Client: The target is a DUF3768 domain-containing protein from Hyphomicrobiales.

Target sequence: MHNCFSWYYWKLAIMTLDPSEIKKTASIRALNDVLRTQGIGGQVIVVGGLAQMEDDGFRQKVVTAVRKQKIVTGDKDDPYSEHDFGQVVVDGQKFLWKIDYYDLDYKYASEAPENAKITQRVLSIMFASDY

Starting binder: EEKLLLYVLGPSNSPLAKAARLIAKALGIELKVPPVPPGGRGPRLSEEEIAEVAEEHGRPLEDVIVLQPDATVDELIAAVARA

Computed backbone of the complex, before any changes:
């Protein structure tokens, strides 16, 4: 008999091995990769200081770096492997990007991020210092 | 369980929010993750704002579990286990 903390952690681990959850995660990962690399299936926005820069060429250089990034994700660093968060370095400066999943009305997070029909997907790109 | 509301502040793609989604599904608990401003980590809610969340969702305050943006998965588990 596990104590209450052990039981919840065990439950989380078992759910990540469930075939239907694995398929959902793979679908989320695919949708996120398409948005990041192709700009399809959601919005791509630049926020904070990066959005306010007058140098559009530099801003585009950062967006391109995010688009071209090869993601190598280990289980320790991304236990769900959704490809929804990352970092790039451009000209010695560090940037973050993240993908958020909203319901169609932007009222709450999507209840099923693997289902694009009920999910508004938003990729945000920013200076790491702005996060 | 069925009457509990798990209200998770912070990005929907955070480790906290992802763990909350799985735990809420496993236990039949209602989960809400309000949107976070772009580039932000989400606001903390005051006690008054938490009471407003409870009222908005038709729950007594003791049936609402709010996890602030800086909460850990351990804190999520402790909060759910206490309920």
């Amino acid at each position: 008999m596990h104590n209450c903390f052990s039981w919840y952690y065990w439950k989380l681990a078992i759910m990540t091995l469930d075939p239907s959850e694995i398929k959902k995660t793979a679908s989320i990962r695919a949708l996120n990769d398409v948005l990041r690399t192709q700009g399809i299936g959601g919005q791509v926005i630049v926020v904070g200081g990066l959005a306010q820069m007058e140098d559009d060429g530099f801003r585009q250089k950062v967006v391109t770096a995010v688009r071209k990034q090869k993601i190598v994700t280990g289980d320790k660093d991304d236990p769900y492997s959704e490809h929804d968060f990352g970092q790039v370095v451009v000209d010695g400066q560090k940037f973050l990007w993240k993908i958020d999943y909203y319901d169609l009305d932007y009222k709450y997070a999507s209840e099923a991020p693997e289902n694009a029909k009920i999910t508004q997907r938003v990729l945000s790109i920013m200076f790491a210092s702005d996060y | 369980e069925e009457k509990l509301l798990l209200y998770v502040l912070g990005p929907s793609n955070s480790p906290l929010a992802k763990a909350a989604r799985l735990i809420a599904k496993a236990l039949g608990i209602e989960l809400k993750v309000p949107p976070v401003p772009p580039g932000g980590r989400g606001p903390r809610l005051s006690e008054e704002e938490i009471a407003e969340v409870a009222e908005e969702h038709g729950r007594p305050l003791e049936d609402v579990i709010v996890l602030q943006p800086d909460a850990t998965v351990d804190e999520l588990i402790a909060a759910v286990a206490r309920a």

Consultant: Every structure and every effect on binding here comes from a model that predicts and scores the interface, not from measurement.

Client: The first round puts arginine in place of the binder's Lys32, a strand residue lying against the target's Tyr108. What happens?

Consultant: The score is about the same, so the starting binder remains our template, the best design so far. Arginine also lies against Tyr108, suggesting that either long side chain serves.

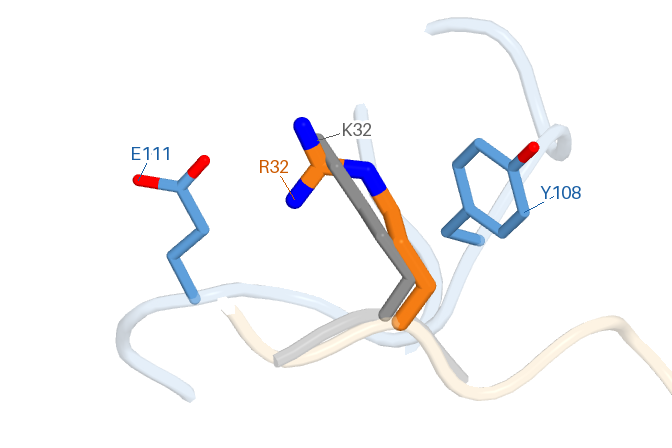
Arginine in place of Lys32 near the target's Tyr108 and Glu111, with the old side chain gray, the new one orange and target residues blue. Dashes in these pictures mark polar contacts in a single prediction; the discussion ignores those that don't recur across predictions.

Client: What about tyrosine in place of Ala78, where the binder's third helix touches the target's Phe5?

Consultant: Predicted binding hardly changes, and alanine stays. The much larger ring meets the same Phe5 and finds no other partner.

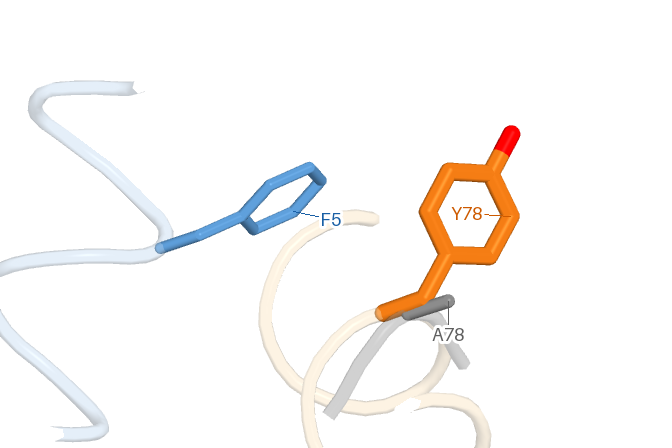
Tyrosine in place of Ala78, beside the target's Phe5.

Client: Next door, Ile77 rests on the target's Phe5, Tyr8 and Tyr9. How does valine do in its place?

Consultant: It scores level with the template and is not kept. Valine still reaches those aromatic residues, and the loss of some contacts elsewhere has no evident cost.

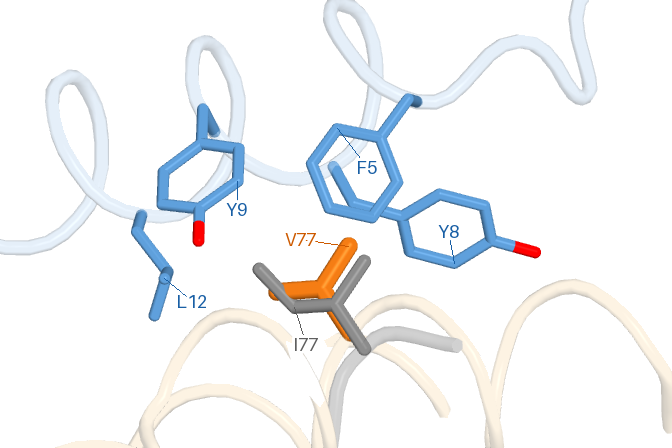
Valine in place of Ile77, with the target's Phe5, Tyr8, Tyr9 and Leu12.

Client: Lys18, in the binder's first helix, lies against the target's Tyr80 and Glu82 and forms salt bridges with Glu82 and Asp84. Suppose histidine takes its place?

Consultant: The design is expected to bind about as well, and lysine stays. Histidine keeps the packing on Tyr80 and Glu82 but makes no salt bridge. The contacts don't explain why that loss is tolerated.

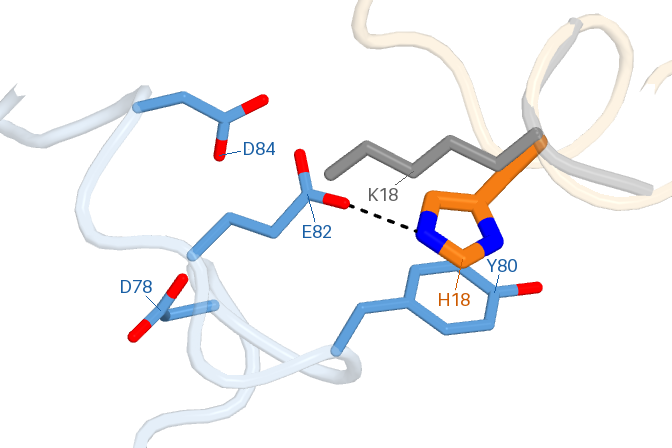
Histidine in place of Lys18, among the target's Asp78, Tyr80, Glu82 and Asp84.

Client: And glycine in place of the binder's Lys32, the residue against the target's Tyr108?

Consultant: That is inferior by the score, so it is dropped. The model cannot place this binder with confidence. Glycine has no side chain to offer Tyr108 and may also loosen the strand, though both explanations are inferences.

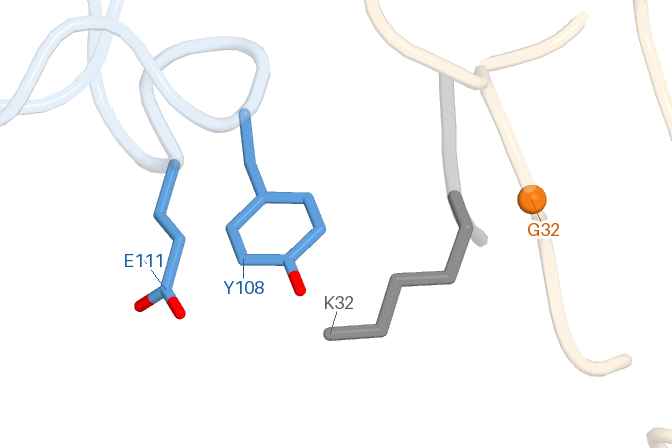
Glycine in place of Lys32, with the target's Tyr108 and Glu111.

Client: The next round has arginine in place of Leu22, a first-helix residue touching the target's Leu12, Met15 and Tyr80.

Consultant: This is expected to be a stronger binder, and it becomes the template. Arg22 keeps the contact with Tyr80, hydrogen-bonds to the target's Thr25 and forms a salt bridge with its Glu82, while the binder's Lys18 gives up its own bridge to Glu82. Arginine probably suits this mixed surface because its stem can pack while its tip reaches polar partners.

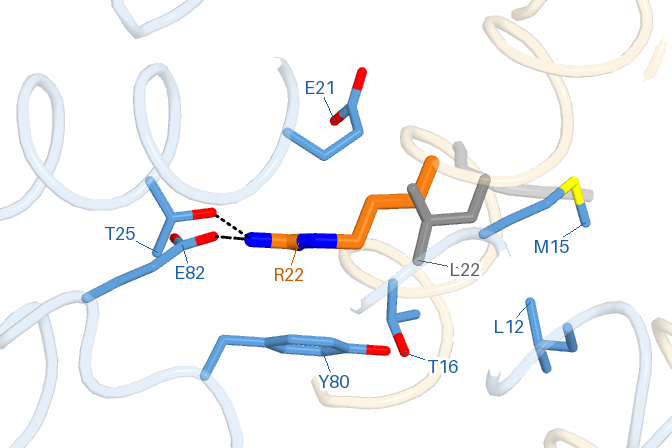
Arginine in place of Leu22, with target residues including Leu12, Met15, Thr25, Tyr80 and Glu82.

Client: Along the same helix, Lys25 now pairs with the target's Glu114 and sits near the like charge of its Lys24. What does arginine do in its place?

Consultant: It is superior by the score and joins Arg22 in the template. Arg25 bridges to the target's Glu21 as well as Glu114, although Lys24 remains close. Its broad charged head seems better able to span these acids.

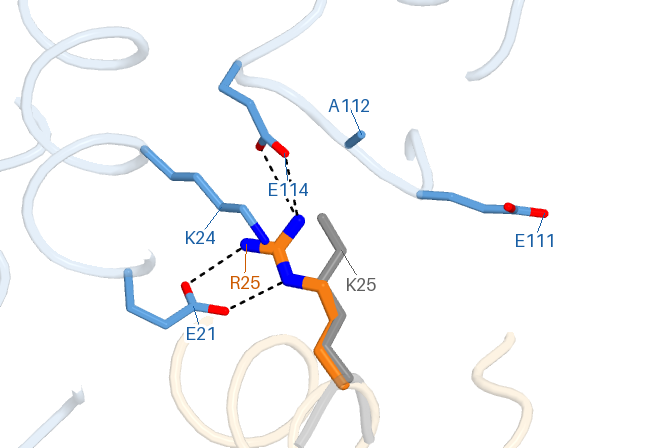
Arginine in place of Lys25, near the target's Glu21, Lys24, Glu111 and Glu114.

Client: In this template, the binder's Lys18 bridges to the target's Asp78 and Asp84 and lies along Tyr80 and Glu82. How about isoleucine in its place?

Consultant: A much weaker binder is expected, so the template stands. Isoleucine keeps the packing but cannot pair with the aspartates, which likely leaves an acidic patch facing a purely oily side chain. Histidine, tolerated in the earlier template, is at least polar.

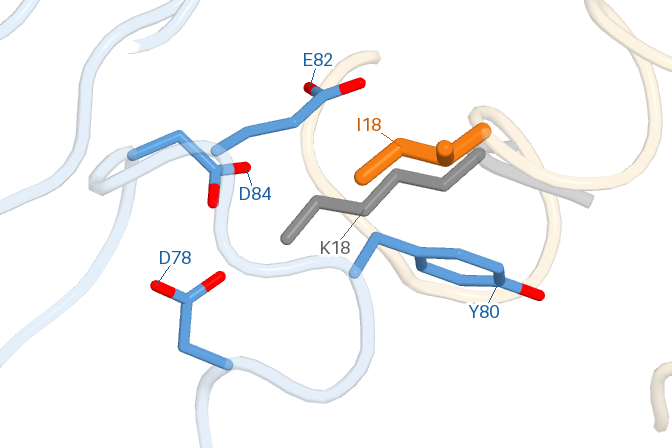
Isoleucine in place of Lys18, among the target's Asp78, Tyr80, Glu82 and Asp84.

Client: And leucine in place of Lys18, starting from those same contacts?

Consultant: By the score it is far inferior, and it is set aside. Leucine only grazes the target's Glu82. The binder's Arg22 also loses its bridge to Glu82, and its Asn13 comes away from the target's Asp84 and Lys98, so the disturbance appears to spread. A new bridge from the binder's Glu56 to the target's Lys107 does not make up for it.

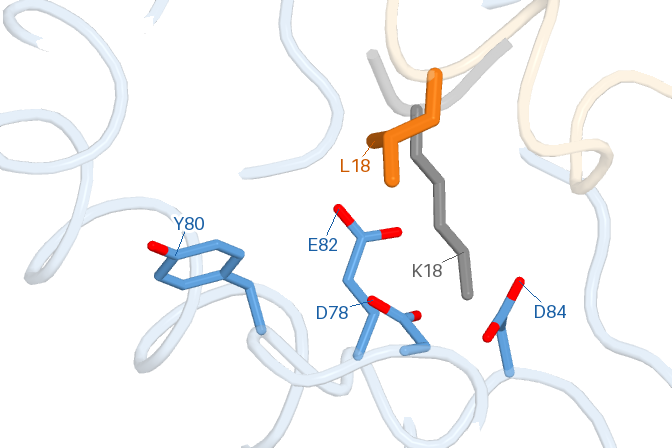
Leucine in place of Lys18, with the target's Asp78, Tyr80, Glu82 and Asp84.

Client: Pro35, in a binder loop, sits against the target's Tyr102 and Lys107. What comes of aspartate in its place?

Consultant: The score barely moves, and proline stays. Aspartate touches and hydrogen-bonds to Tyr102, and its backbone bonds to that of Lys107. Losses elsewhere may offset this, including the bridge from the binder's Lys18 to the target's Asp78.

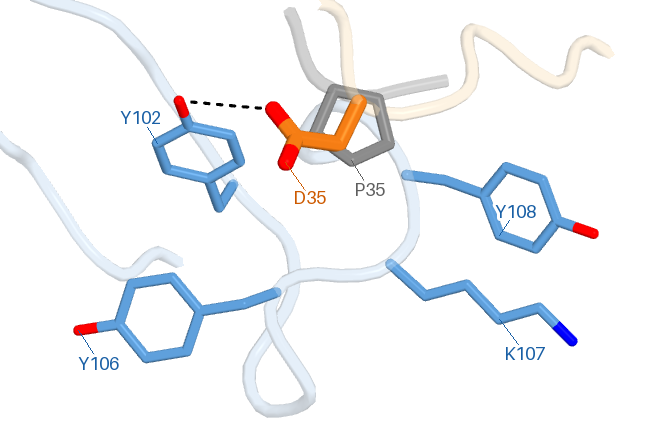
Aspartate in place of Pro35, beside the target's Tyr102, Tyr106, Lys107 and Tyr108.

Client: Now take lysine in place of the binder's Arg22, which touches the target's Glu21 and Tyr80, bonds to Thr25 and pairs with Glu82.

Consultant: That design is expected to be a weaker binder, so arginine is retained. Lysine stays on Tyr80 and bridges to Glu21, but loses the links to Thr25 and Glu82. Positive charge alone seems insufficient here; arginine's reach and hydrogen bonding probably matter.

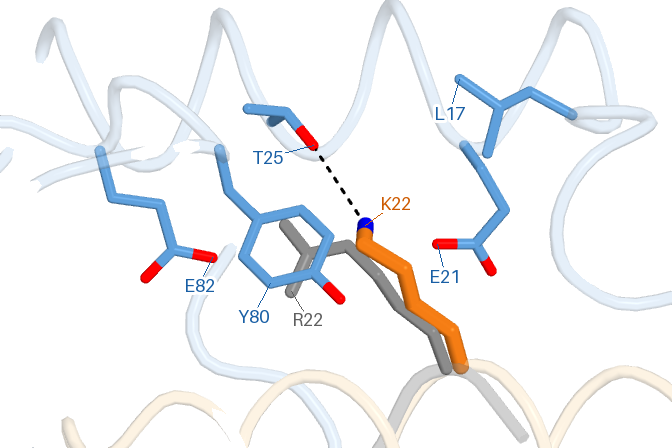
Lysine in place of Arg22, near the target's Glu21, Thr25, Tyr80 and Glu82.

Client: Tyr7, on the binder's first strand, only brushes the target's Tyr108. What about arginine in its place?

Consultant: It comes out inferior by the score and is not adopted. Arginine makes equally little contact with Tyr108, so the interface offers no clear explanation. Tyrosine may be supporting the binder's own fold.

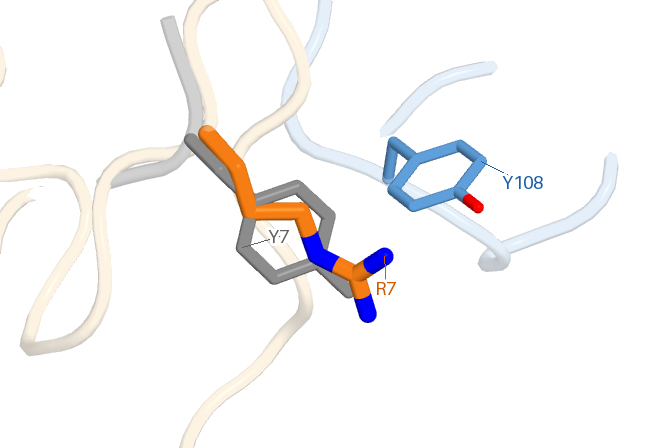
Arginine in place of Tyr7, with the target's Tyr108.

Client: The binder's Ile77 rests on the target's Lys11 in the current template. How does tyrosine fare in its place?

Consultant: Neither stronger nor weaker binding is expected, and the template is unchanged. Tyrosine leans on the target's Leu12 instead, apparently an even trade.

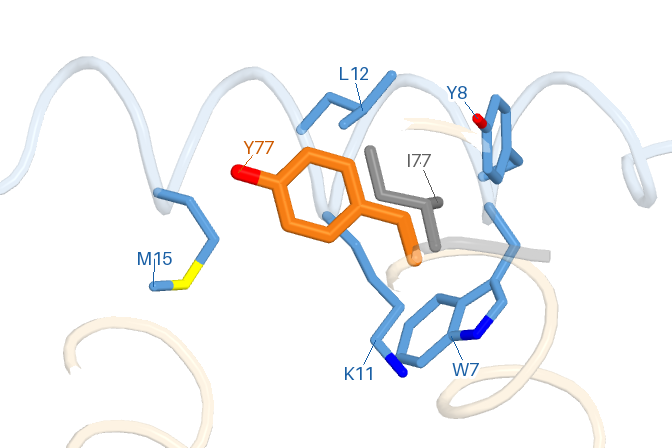
Tyrosine in place of Ile77, among the target's Trp7, Tyr8, Lys11, Leu12 and Met15.

Client: What about asparagine in place of the binder's Lys18, with its bridges to the target's Asp78 and Asp84 and its packing on Tyr80 and Glu82?

Consultant: The substitution is far inferior by the score, and lysine stays. No reliable binding arrangement emerges, so there are no new contacts to read. Polarity alone seems not to be enough: asparagine is short and neutral, and may match neither lysine's charge pairing nor the packing of histidine's ring.

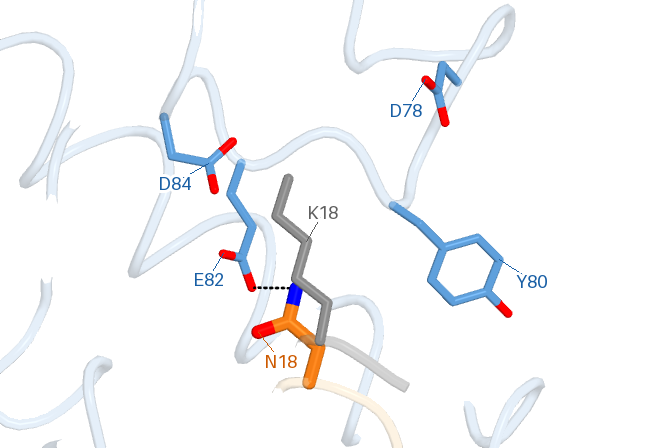
Asparagine in place of Lys18, with the target's Asp78, Tyr80, Glu82 and Asp84.

Client: And alanine in place of Pro35, the binder's loop residue against the target's Tyr102 and Lys107?

Consultant: A stronger binder is expected, and Ala35 enters the template. It keeps those contacts, adds the target's Tyr108 and makes a backbone hydrogen bond with Lys107, though the binder's Pro34 lets go of Tyr108. Unlike proline, alanine has a backbone NH to donate, which may help. Aspartate makes a backbone bond there too without a net gain, so being small and uncharged probably counts as well.

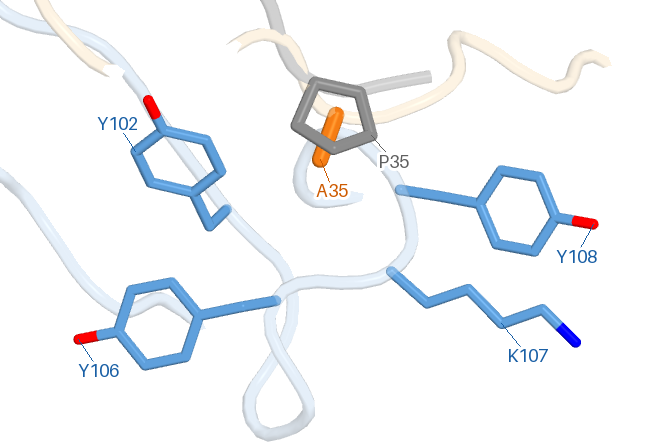
Alanine in place of Pro35, beside the target's Tyr102, Tyr106, Lys107 and Tyr108.

Client: In the same loop, Val33 touches the target's Ala109, and their backbones are hydrogen-bonded. What does isoleucine do in its place?

Consultant: The two designs score alike, so valine remains. Isoleucine preserves both interactions, as one might expect where the hydrogen bond belongs to the backbone and the side chains are so similar.

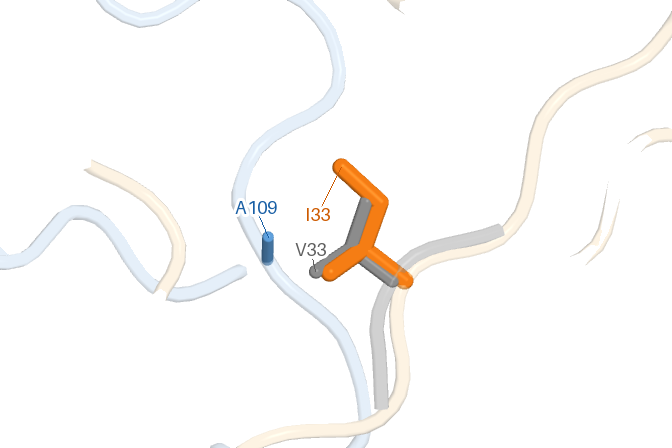
Isoleucine in place of Val33, next to the target's Ala109.

Client: The binder's Ile77 now lies against the target's Trp7, Trp10 and Lys11. Suppose glutamate takes its place?

Consultant: Predicted binding is essentially unchanged, and isoleucine is kept. Glutamate exchanges that packing for a salt bridge with Lys11. With valine and tyrosine also making little difference, this position looks permissive.

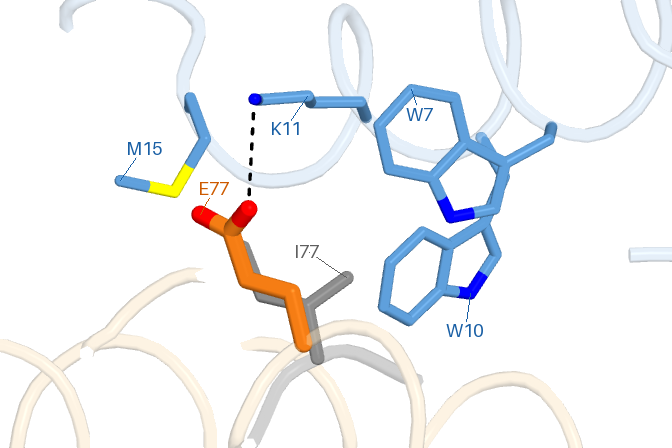
Glutamate in place of Ile77, near the target's Trp7, Trp10, Lys11 and Met15.

Client: Gly39, in a binder loop, just skims the target's Val47, Lys98, Ser124, Met126 and Tyr131. How about phenylalanine in its place?

Consultant: It is on a par with the template by the score and is not carried forward. The ring settles against the target's Val47, Gly48, Met126 and Asp130. Meanwhile the binder's Pro38 changes partners, and its Asp74 and Ile77 lose contact with the target's Lys11, which may cancel any benefit.

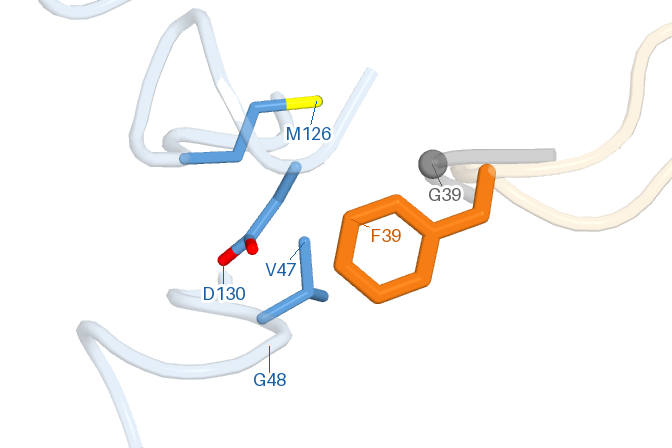
Phenylalanine in place of Gly39, with the target's Val47, Gly48, Met126 and Asp130.

Client: Which design is best overall?

Consultant: The one with arginine in place of Leu22, arginine in place of Lys25 and alanine in place of Pro35. It is far superior to the start by the score, and its interface is predicted with confidence.

Its sequence: EEKLLLYVLGPSNSPLAKAARRIARALGIELKVPAVPPGGRGPRLSEEEIAEVAEEHGRPLEDVIVLQPDATVDELIAAVARA

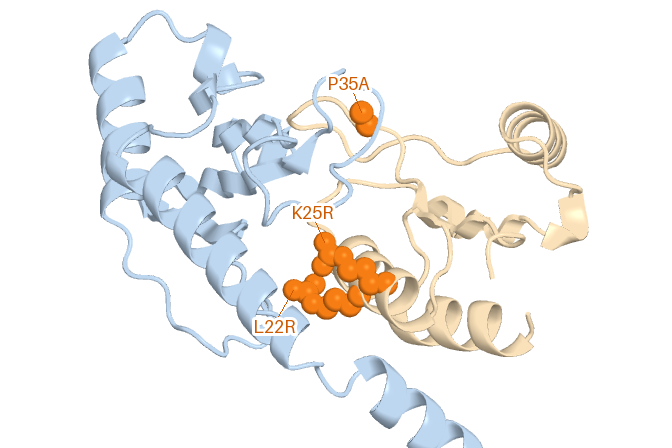
The whole final complex, with the target pale blue, the binder pale orange and the side chains that differ from the start as orange spheres.

Client: So what does this target want from a binder?

Consultant: The predictions favor long, positively charged side chains on the binder's first helix, facing the target's Glu21, Glu82, Asp84 and Glu114. That means lysine at 18 and arginine at 22 and 25, where it outscores lysine. Histidine at 18 holds level, but is examined only in the starting design.

Along the target's stretch from Tyr102 to Ala109, they favor a close fit with backbone hydrogen bonds: lysine or arginine at binder position 32, valine or isoleucine at 33, and alanine at 35. Binder positions 39, 77 and 78 accept the substitutions tried, but added bulk there brings no predicted gain.

The choices to avoid in the binder, by these predictions, are isoleucine, leucine or asparagine at 18 above all, followed by glycine at 32 and arginine at 7.